# Reading a minibinder interface on an EthD domain-containing protein

Let's begin with the surface our binder covers. The target is an EthD domain-containing protein from Actinomycetes, and the site runs from the end of a helix, through a long loop, into a strand. It offers a mixture of nonpolar, polar and charged side chains.

Here is the target sequence: MTEILLLVRSAAASPEVEDEYNAWYDEVHVPQILERVPGVTSARRYRLADAQLTPADKLPVAYLAEYRIETDDPAASAAALGAALTDGTLDMSRTIARPEILFYRPV

And here is our starting minibinder, 78 residues long: MTEEQTEELLKVVSKLRFVMPEKYDGSLDELVDLVESAGDDPKEAFEELESRAVEYFGPDNEDLKAALNVFREYLKKQ

The predicted pose of the binder on its target:
Amino acid sequence: MTEILLLVRSAAASPEVEDEYNAWYDEVHVPQILERVPGVTSARRYRLADAQLTPADKLPVAYLAEYRIETDDPAASAAALGAALTDGTLDMSRTIARPEILFYRPV
Amino acid sequence: MTEEQTEELLKVVSKLRFVMPEKYDGSLDELVDLVESAGDDPKEAFEELESRAVEYFGPDNEDLKAALNVFREYLKKQ
Repeated sequence: MTEILLLVRSAAASPEVEDEYNAWYDEVHVPQILERVPGVTSARRYRLADAQLTPADKLPVAYLAEYRIETDDPAASAAALGAALTDGTLDMSRTIARPEILFYRPV
Repeated sequence: MTEEQTEELLKVVSKLRFVMPEKYDGSLDELVDLVESAGDDPKEAFEELESRAVEYFGPDNEDLKAALNVFREYLKKQ
């Protein structure tokens, strides 16, 4: 077993749905990932801070979801997330724009 | 289709957008247009979406099959 990190950068589909996007993310999406995606042991969400070293026009989308996953097969863990996103395991919302989904392993 | 049925069918496309490479966004946008222009019969709308999505992603794409199946099961409960 090793611990890998799942980082998901995203934003609401539009400013008009941002409150709905955050509510869905916090109240539905994160709890379901913790409960239903194998090996996920922790989850936390962040928003870009006001203090940055990167110029404003080069900043990424505002929200980051951080998950820790214990797994003995990182490729299987990634496949399990992909399946959960499409097969009804997770209640997805149309209020989220295309996220960036990256897995990191320990150095 | 009802507003609810349209939203549920659009979720098929949204799920695919999460797992497909960005280069497919044009194809995915065409699928959205197909759903939004569909007539009153959700079964016909689903069959048209399925046919077009298979052309774009292939009949053996597991993510497509999974997303389509979610709507198929929804329709059975109507």

The binder's first helix lies against target residues Leu85, Thr86, Met92, Arg94, Ile96, Arg98 and Pro99. Its second helix also reaches target Arg98, while its fourth rests on target Thr86 and Asp87.

All the structures and binding effects here come from calculation, with none measured. Each candidate makes one substitution in the parent, meaning the best design so far, and is compared with it.

## 1. R17W

We start in the first helix with R17W, which the calculation strongly disfavors. In the parent, binder Arg17 makes a backbone hydrogen bond to target Arg98. With tryptophan, the binder has no reliable predicted placement. A rigid, bulky ring may fit poorly where a flexible chain used to sit, and we keep the parent.

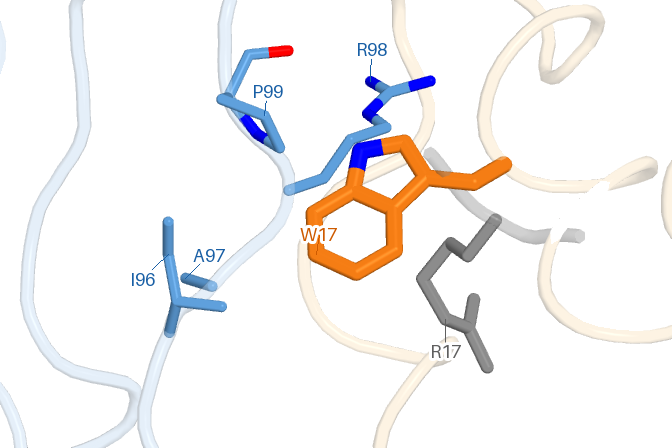
R17W near target Ile96, Ala97, Arg98 and Pro99, with the old side chain in gray, the new one in orange and target residues in blue. Only one of the repeated predictions is pictured each time, with dashes for its possible hydrogen bonds; the text goes by what most predictions agree on, which may be fewer bonds.

## 2. E22P

E22P, in the second helix, leaves the ranking essentially unchanged. Binder Glu22 only grazes target Arg98, and proline settles against that same residue. The negative charge seems dispensable here, but proline brings no clear advantage and is not carried forward.

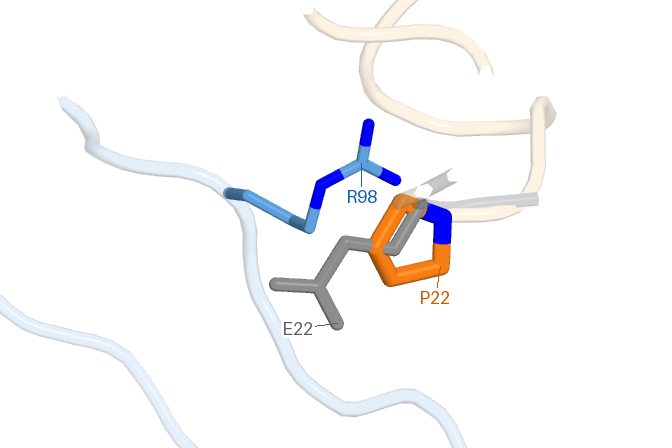
E22P beside target Arg98.

## 3. E7V

Back in the first helix, E7V is heavily disfavored. Binder Glu7 forms a salt bridge with target Arg94, and valine has neither the charge nor the reach to replace it. That loss plausibly explains why the modelled complex becomes uncertain. Glutamate stays.

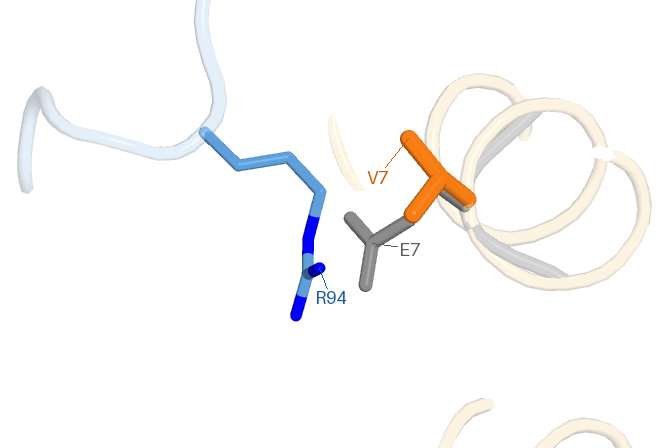
E7V laid onto the parent's pose, with target Arg94.

## 4. A66I

Now we cross to the fourth helix for A66I, disfavored by a wide margin. Binder Ala66 nestles against target Thr86 and Asp87, whereas the isoleucine candidate finds no convincing fit. The likely difficulty is room for a larger side chain, and we retain alanine.

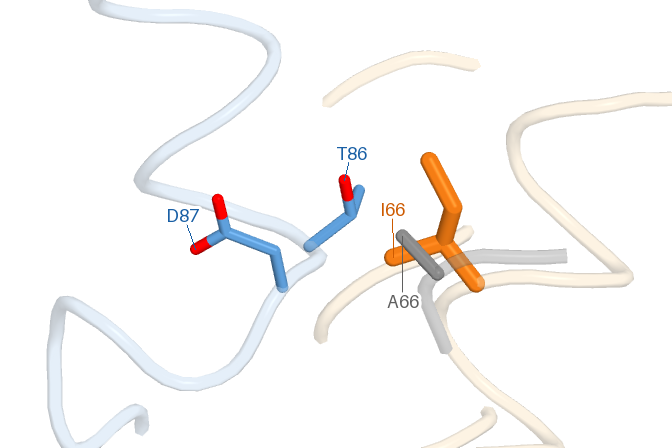
A66I with target Thr86 and Asp87.

## 5. E7K

The calculation comes down hard against E7K. The salt bridge from binder Glu7 to target Arg94 depends on opposite charges, and with lysine no trustworthy arrangement emerges. Repulsion may contribute, though the valine result suggests that removing the acid is damaging enough. The parent stands.

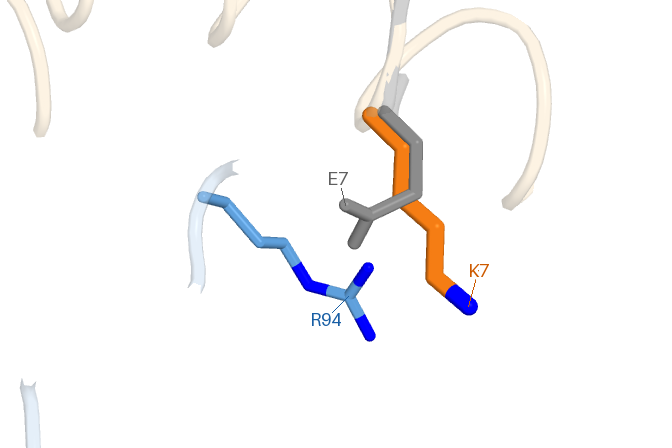
E7K next to target Arg94.

## 6. L10R

One helical turn along, L10R is also strongly disfavored. Binder Leu10 leans on target Arg94, and the arginine candidate cannot be placed with confidence. Remember that arginine has a hydrocarbon stem beneath its charged tip. Leucine, which we keep, probably suits that stem better than another positive side chain does.

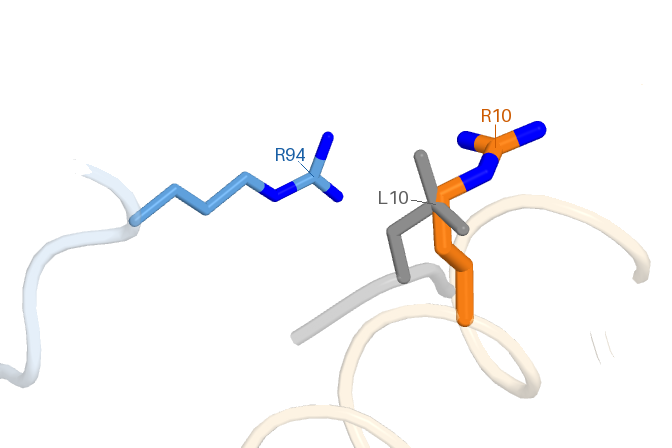
L10R alongside target Arg94.

## 7. K11D

Next door, K11D is neither favored nor disfavored. Binder Lys11 just brushes target Met92 and Arg94. Aspartate forms a salt bridge with that arginine, and binder Val19 gains contact with target Gly82. Why these gains leave the ranking flat is unclear, although exposed salt bridges often repay little more than the cost of displacing water. We stay with lysine.

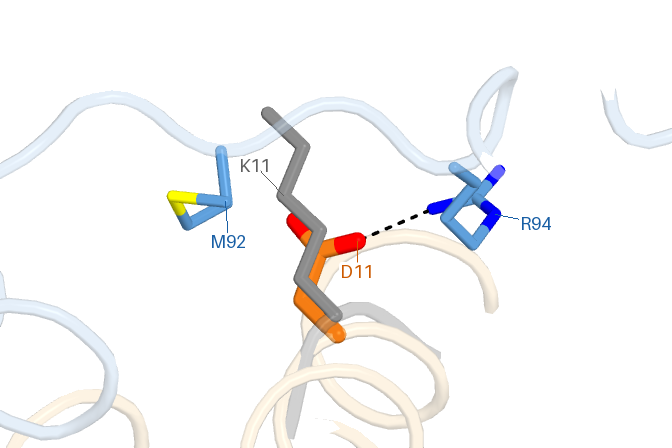
K11D with target Met92 and Arg94.

## 8. F18M

F18M, late in the first helix, is strongly favored by the calculation and becomes the parent. Binder Phe18 sits against target Met92, Ile96 and Pro99, and methionine touches the very same residues, so the contacts alone don't explain the gain. Perhaps a flexible nonpolar chain follows this hydrophobic patch more comfortably than a rigid ring.

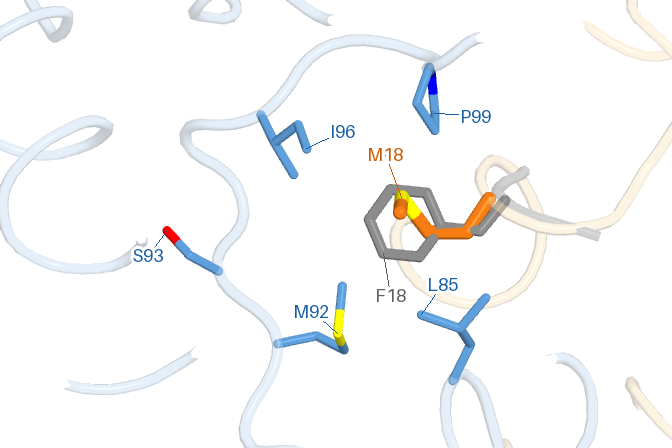
F18M among target Leu85, Met92, Ser93, Ile96 and Pro99.

## 9. A66Y

With A66Y, we get a heavily disfavored candidate. The close fit of binder Ala66 on target Thr86 and Asp87 gives way to an unreliable model. Both a branched and an aromatic replacement fare badly, which points to size as the shared problem. Alanine remains.

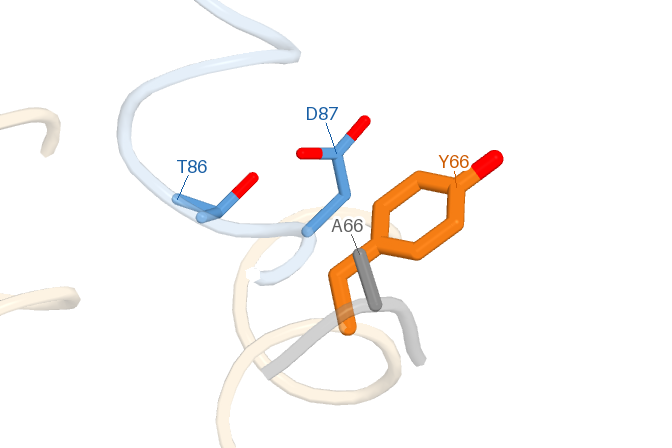
A66Y near target Thr86 and Asp87.

## 10. E22W

The calculation sharply disfavors E22W. In the current parent, binder Glu22 lies against target Arg98, but with tryptophan the docking is uncertain. Since compact proline was tolerated earlier, bulk is a likelier cause than lost charge. We set this candidate aside.

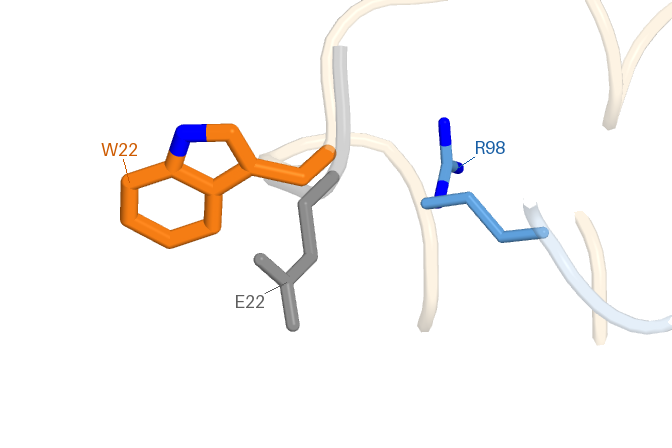
E22W superimposed on the parent's pose, with target Arg98.

## 11. E22R

At the same position, E22R is strongly disfavored too. Where binder Glu22 rested on target Arg98, we now have positive charges close together. Repulsion is a reasonable inference, possibly compounded by arginine's size, and glutamate keeps its place.

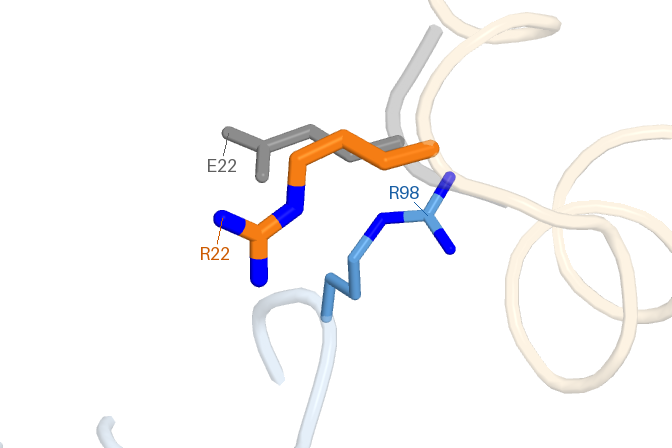
E22R beside target Arg98.

## 12. K15R

K15R, in the first helix, is favored, and we carry it forward. Like the lysine before it, binder Arg15 contacts target Thr86 and Met92. The differences appear elsewhere: binder Met18 reaches target Leu85, and the backbones of binder Ala67 and target Thr86 form a hydrogen bond. Arginine's broad, flat tip may help seat both helices more snugly.

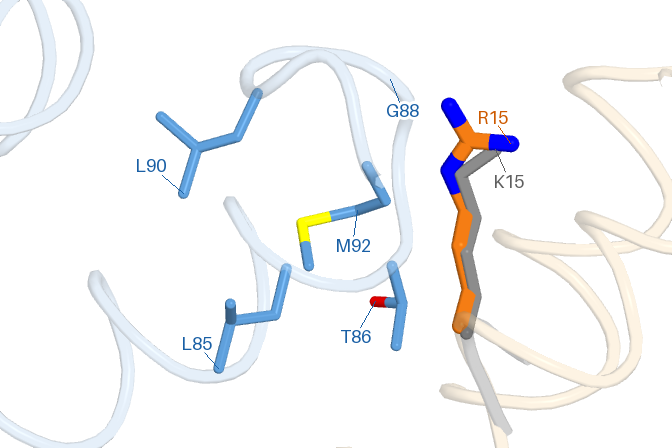
K15R with target Leu85, Thr86, Gly88, Leu90 and Met92.

## 13. R15L

What about R15L? It is disfavored by a large margin. Leucine still touches target Thr86 and Met92, yet packing is lost between binder Glu7 and target Arg94, binder Arg17 and target Arg98, and binder Met18 and target Leu85. A long, positive side chain here seems to help position the whole helix, so arginine stays.

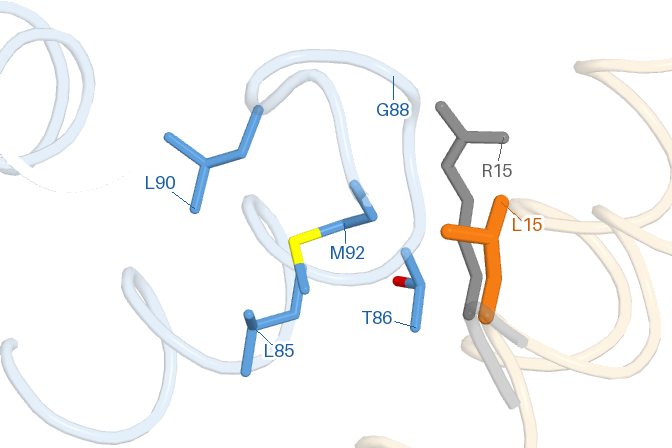
R15L among target Leu85, Thr86, Gly88, Leu90 and Met92.

## 14. L28Q

In the second helix, L28Q proves strongly disfavored. Neither leucine nor glutamine has much contact with target Arg98. However, binder Arg17 trades its backbone hydrogen bond to that residue for a bond to the backbone of target Ile96 and contact with target Ala97. Binder Glu7 also loses its packing against target Arg94. Leucine may support the binder's own fold, and we keep it.

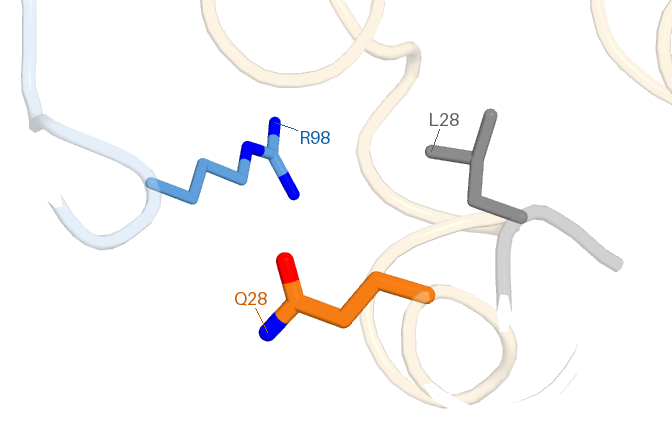
L28Q with target Arg98.

## 15. A67N

The calculation disfavors A67N, in the fourth helix. Asparagine touches target Thr86, but the backbone hydrogen bond that binder Ala67 made there disappears. Binder Ala66 also comes away from that threonine, and binder Met18 from target Leu85. The larger side chain may wedge the surfaces apart, and the parent is unchanged.

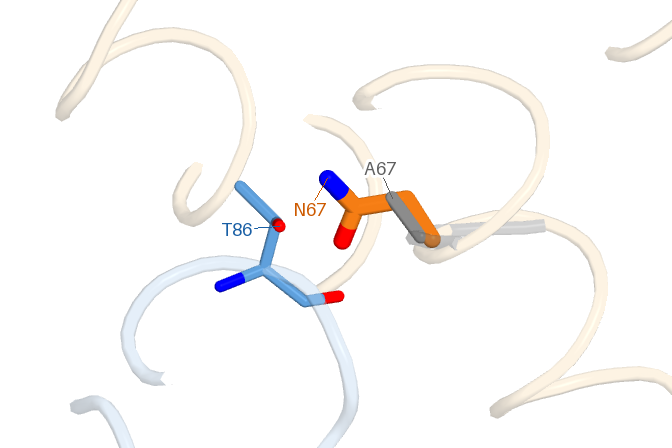
A67N next to target Thr86.

## 16. L10D

Returning to the first helix, we find L10D heavily disfavored. You might expect an acid to suit target Arg94, but replacing binder Leu10, which rests against it, leaves no dependable model of the complex. With both charges faring badly here, nonpolar packing looks like the requirement. Leucine is retained.

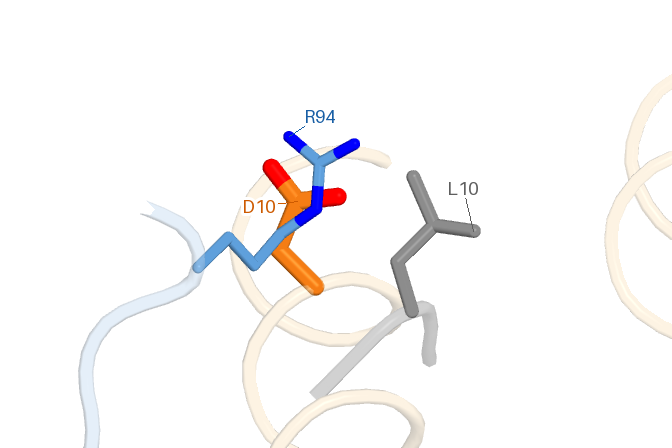
L10D overlaid on the parent's pose, with target Arg94.

## 17. M20S

M20S, in the loop after the first helix, is favored and gives us a new parent. Binder Met20 makes a backbone hydrogen bond to target Arg98, whereas serine hardly meets that residue. Binder Met18 also loses contact with target Leu85. These changes don't account for the improvement, though a small polar residue may simply suit the loop.

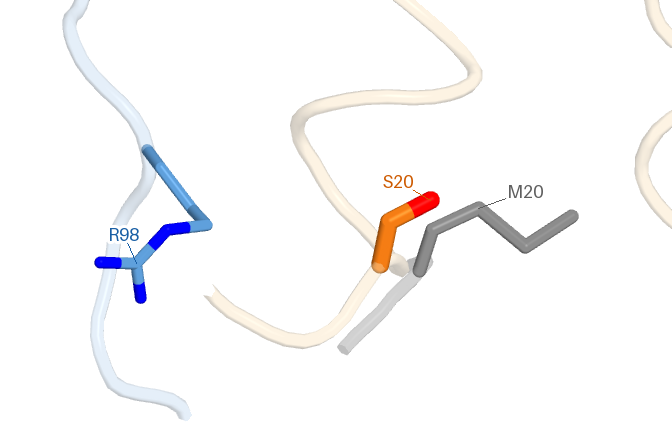
M20S near target Arg98.

## 18. E7K

On this parent, E7K is disfavored, though less severely than before. Binder Glu7 both lies against target Arg94 and pairs with its charge, while lysine makes no lasting target contact. Binder Arg15 gains a hydrogen bond to the backbone of target Leu90, and binder Met18 regains target Leu85. Those additions apparently fall short of compensating, and we keep glutamate.

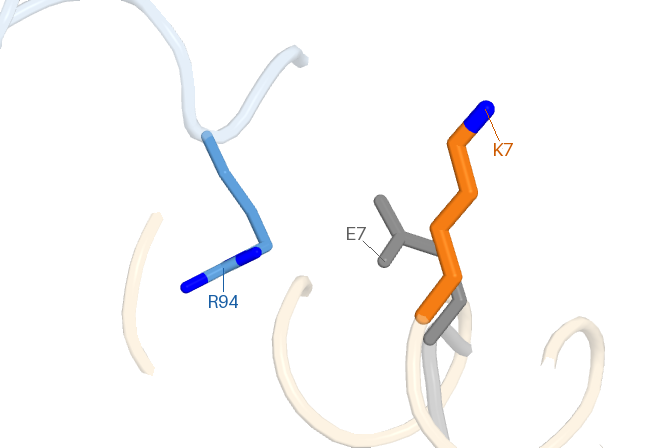
E7K alongside target Arg94.

## What the target asks of a binder

The best design overall carries K15R/F18M/M20S. The calculation strongly favors it over the start and models its interface with confidence.

Here is its sequence: MTEEQTEELLKVVSRLRMVSPEKYDGSLDELVDLVESAGDDPKEAFEELESRAVEYFGPDNEDLKAALNVFREYLKKQ

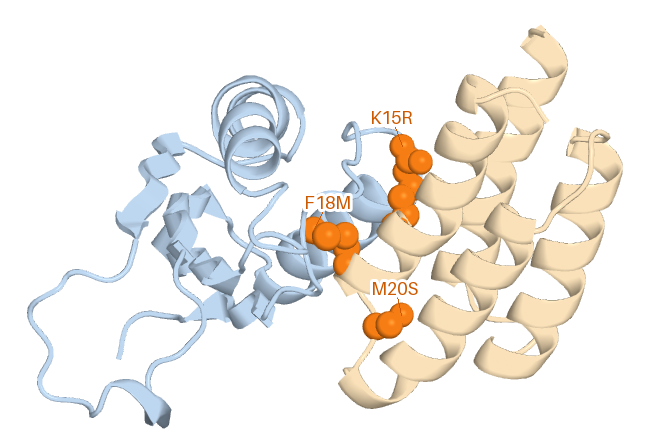
The whole final complex, with the target in pale blue, the binder in pale orange and the K15R/F18M/M20S side chains as orange spheres.

So what do the predictions favor? At the center, they prefer flexible, nonpolar methionine at binder position 18, against target Met92, Ile96 and Pro99. At position 15, over target Thr86 and Met92, they prefer arginine to lysine and strongly to leucine. Target Arg94 is best served by an acid at binder position 7 together with a nonpolar side chain at 10.

Around that center, they favor small alanines at binder positions 66 and 67 beside target Thr86, serine in the loop at 20, and leucine at 28. Binder Val19, Asp63 and Val70 add packing, and binder Asp25 pairs with target Arg98, but no candidate tests these positions.

The predictions argue against bulk at binder positions 66 and 67, tryptophan at 17 or 22, positive charge at 7 or 22, and either charge at 10. They also advise judging the fit as a whole, since an added salt bridge can leave predicted binding where it was.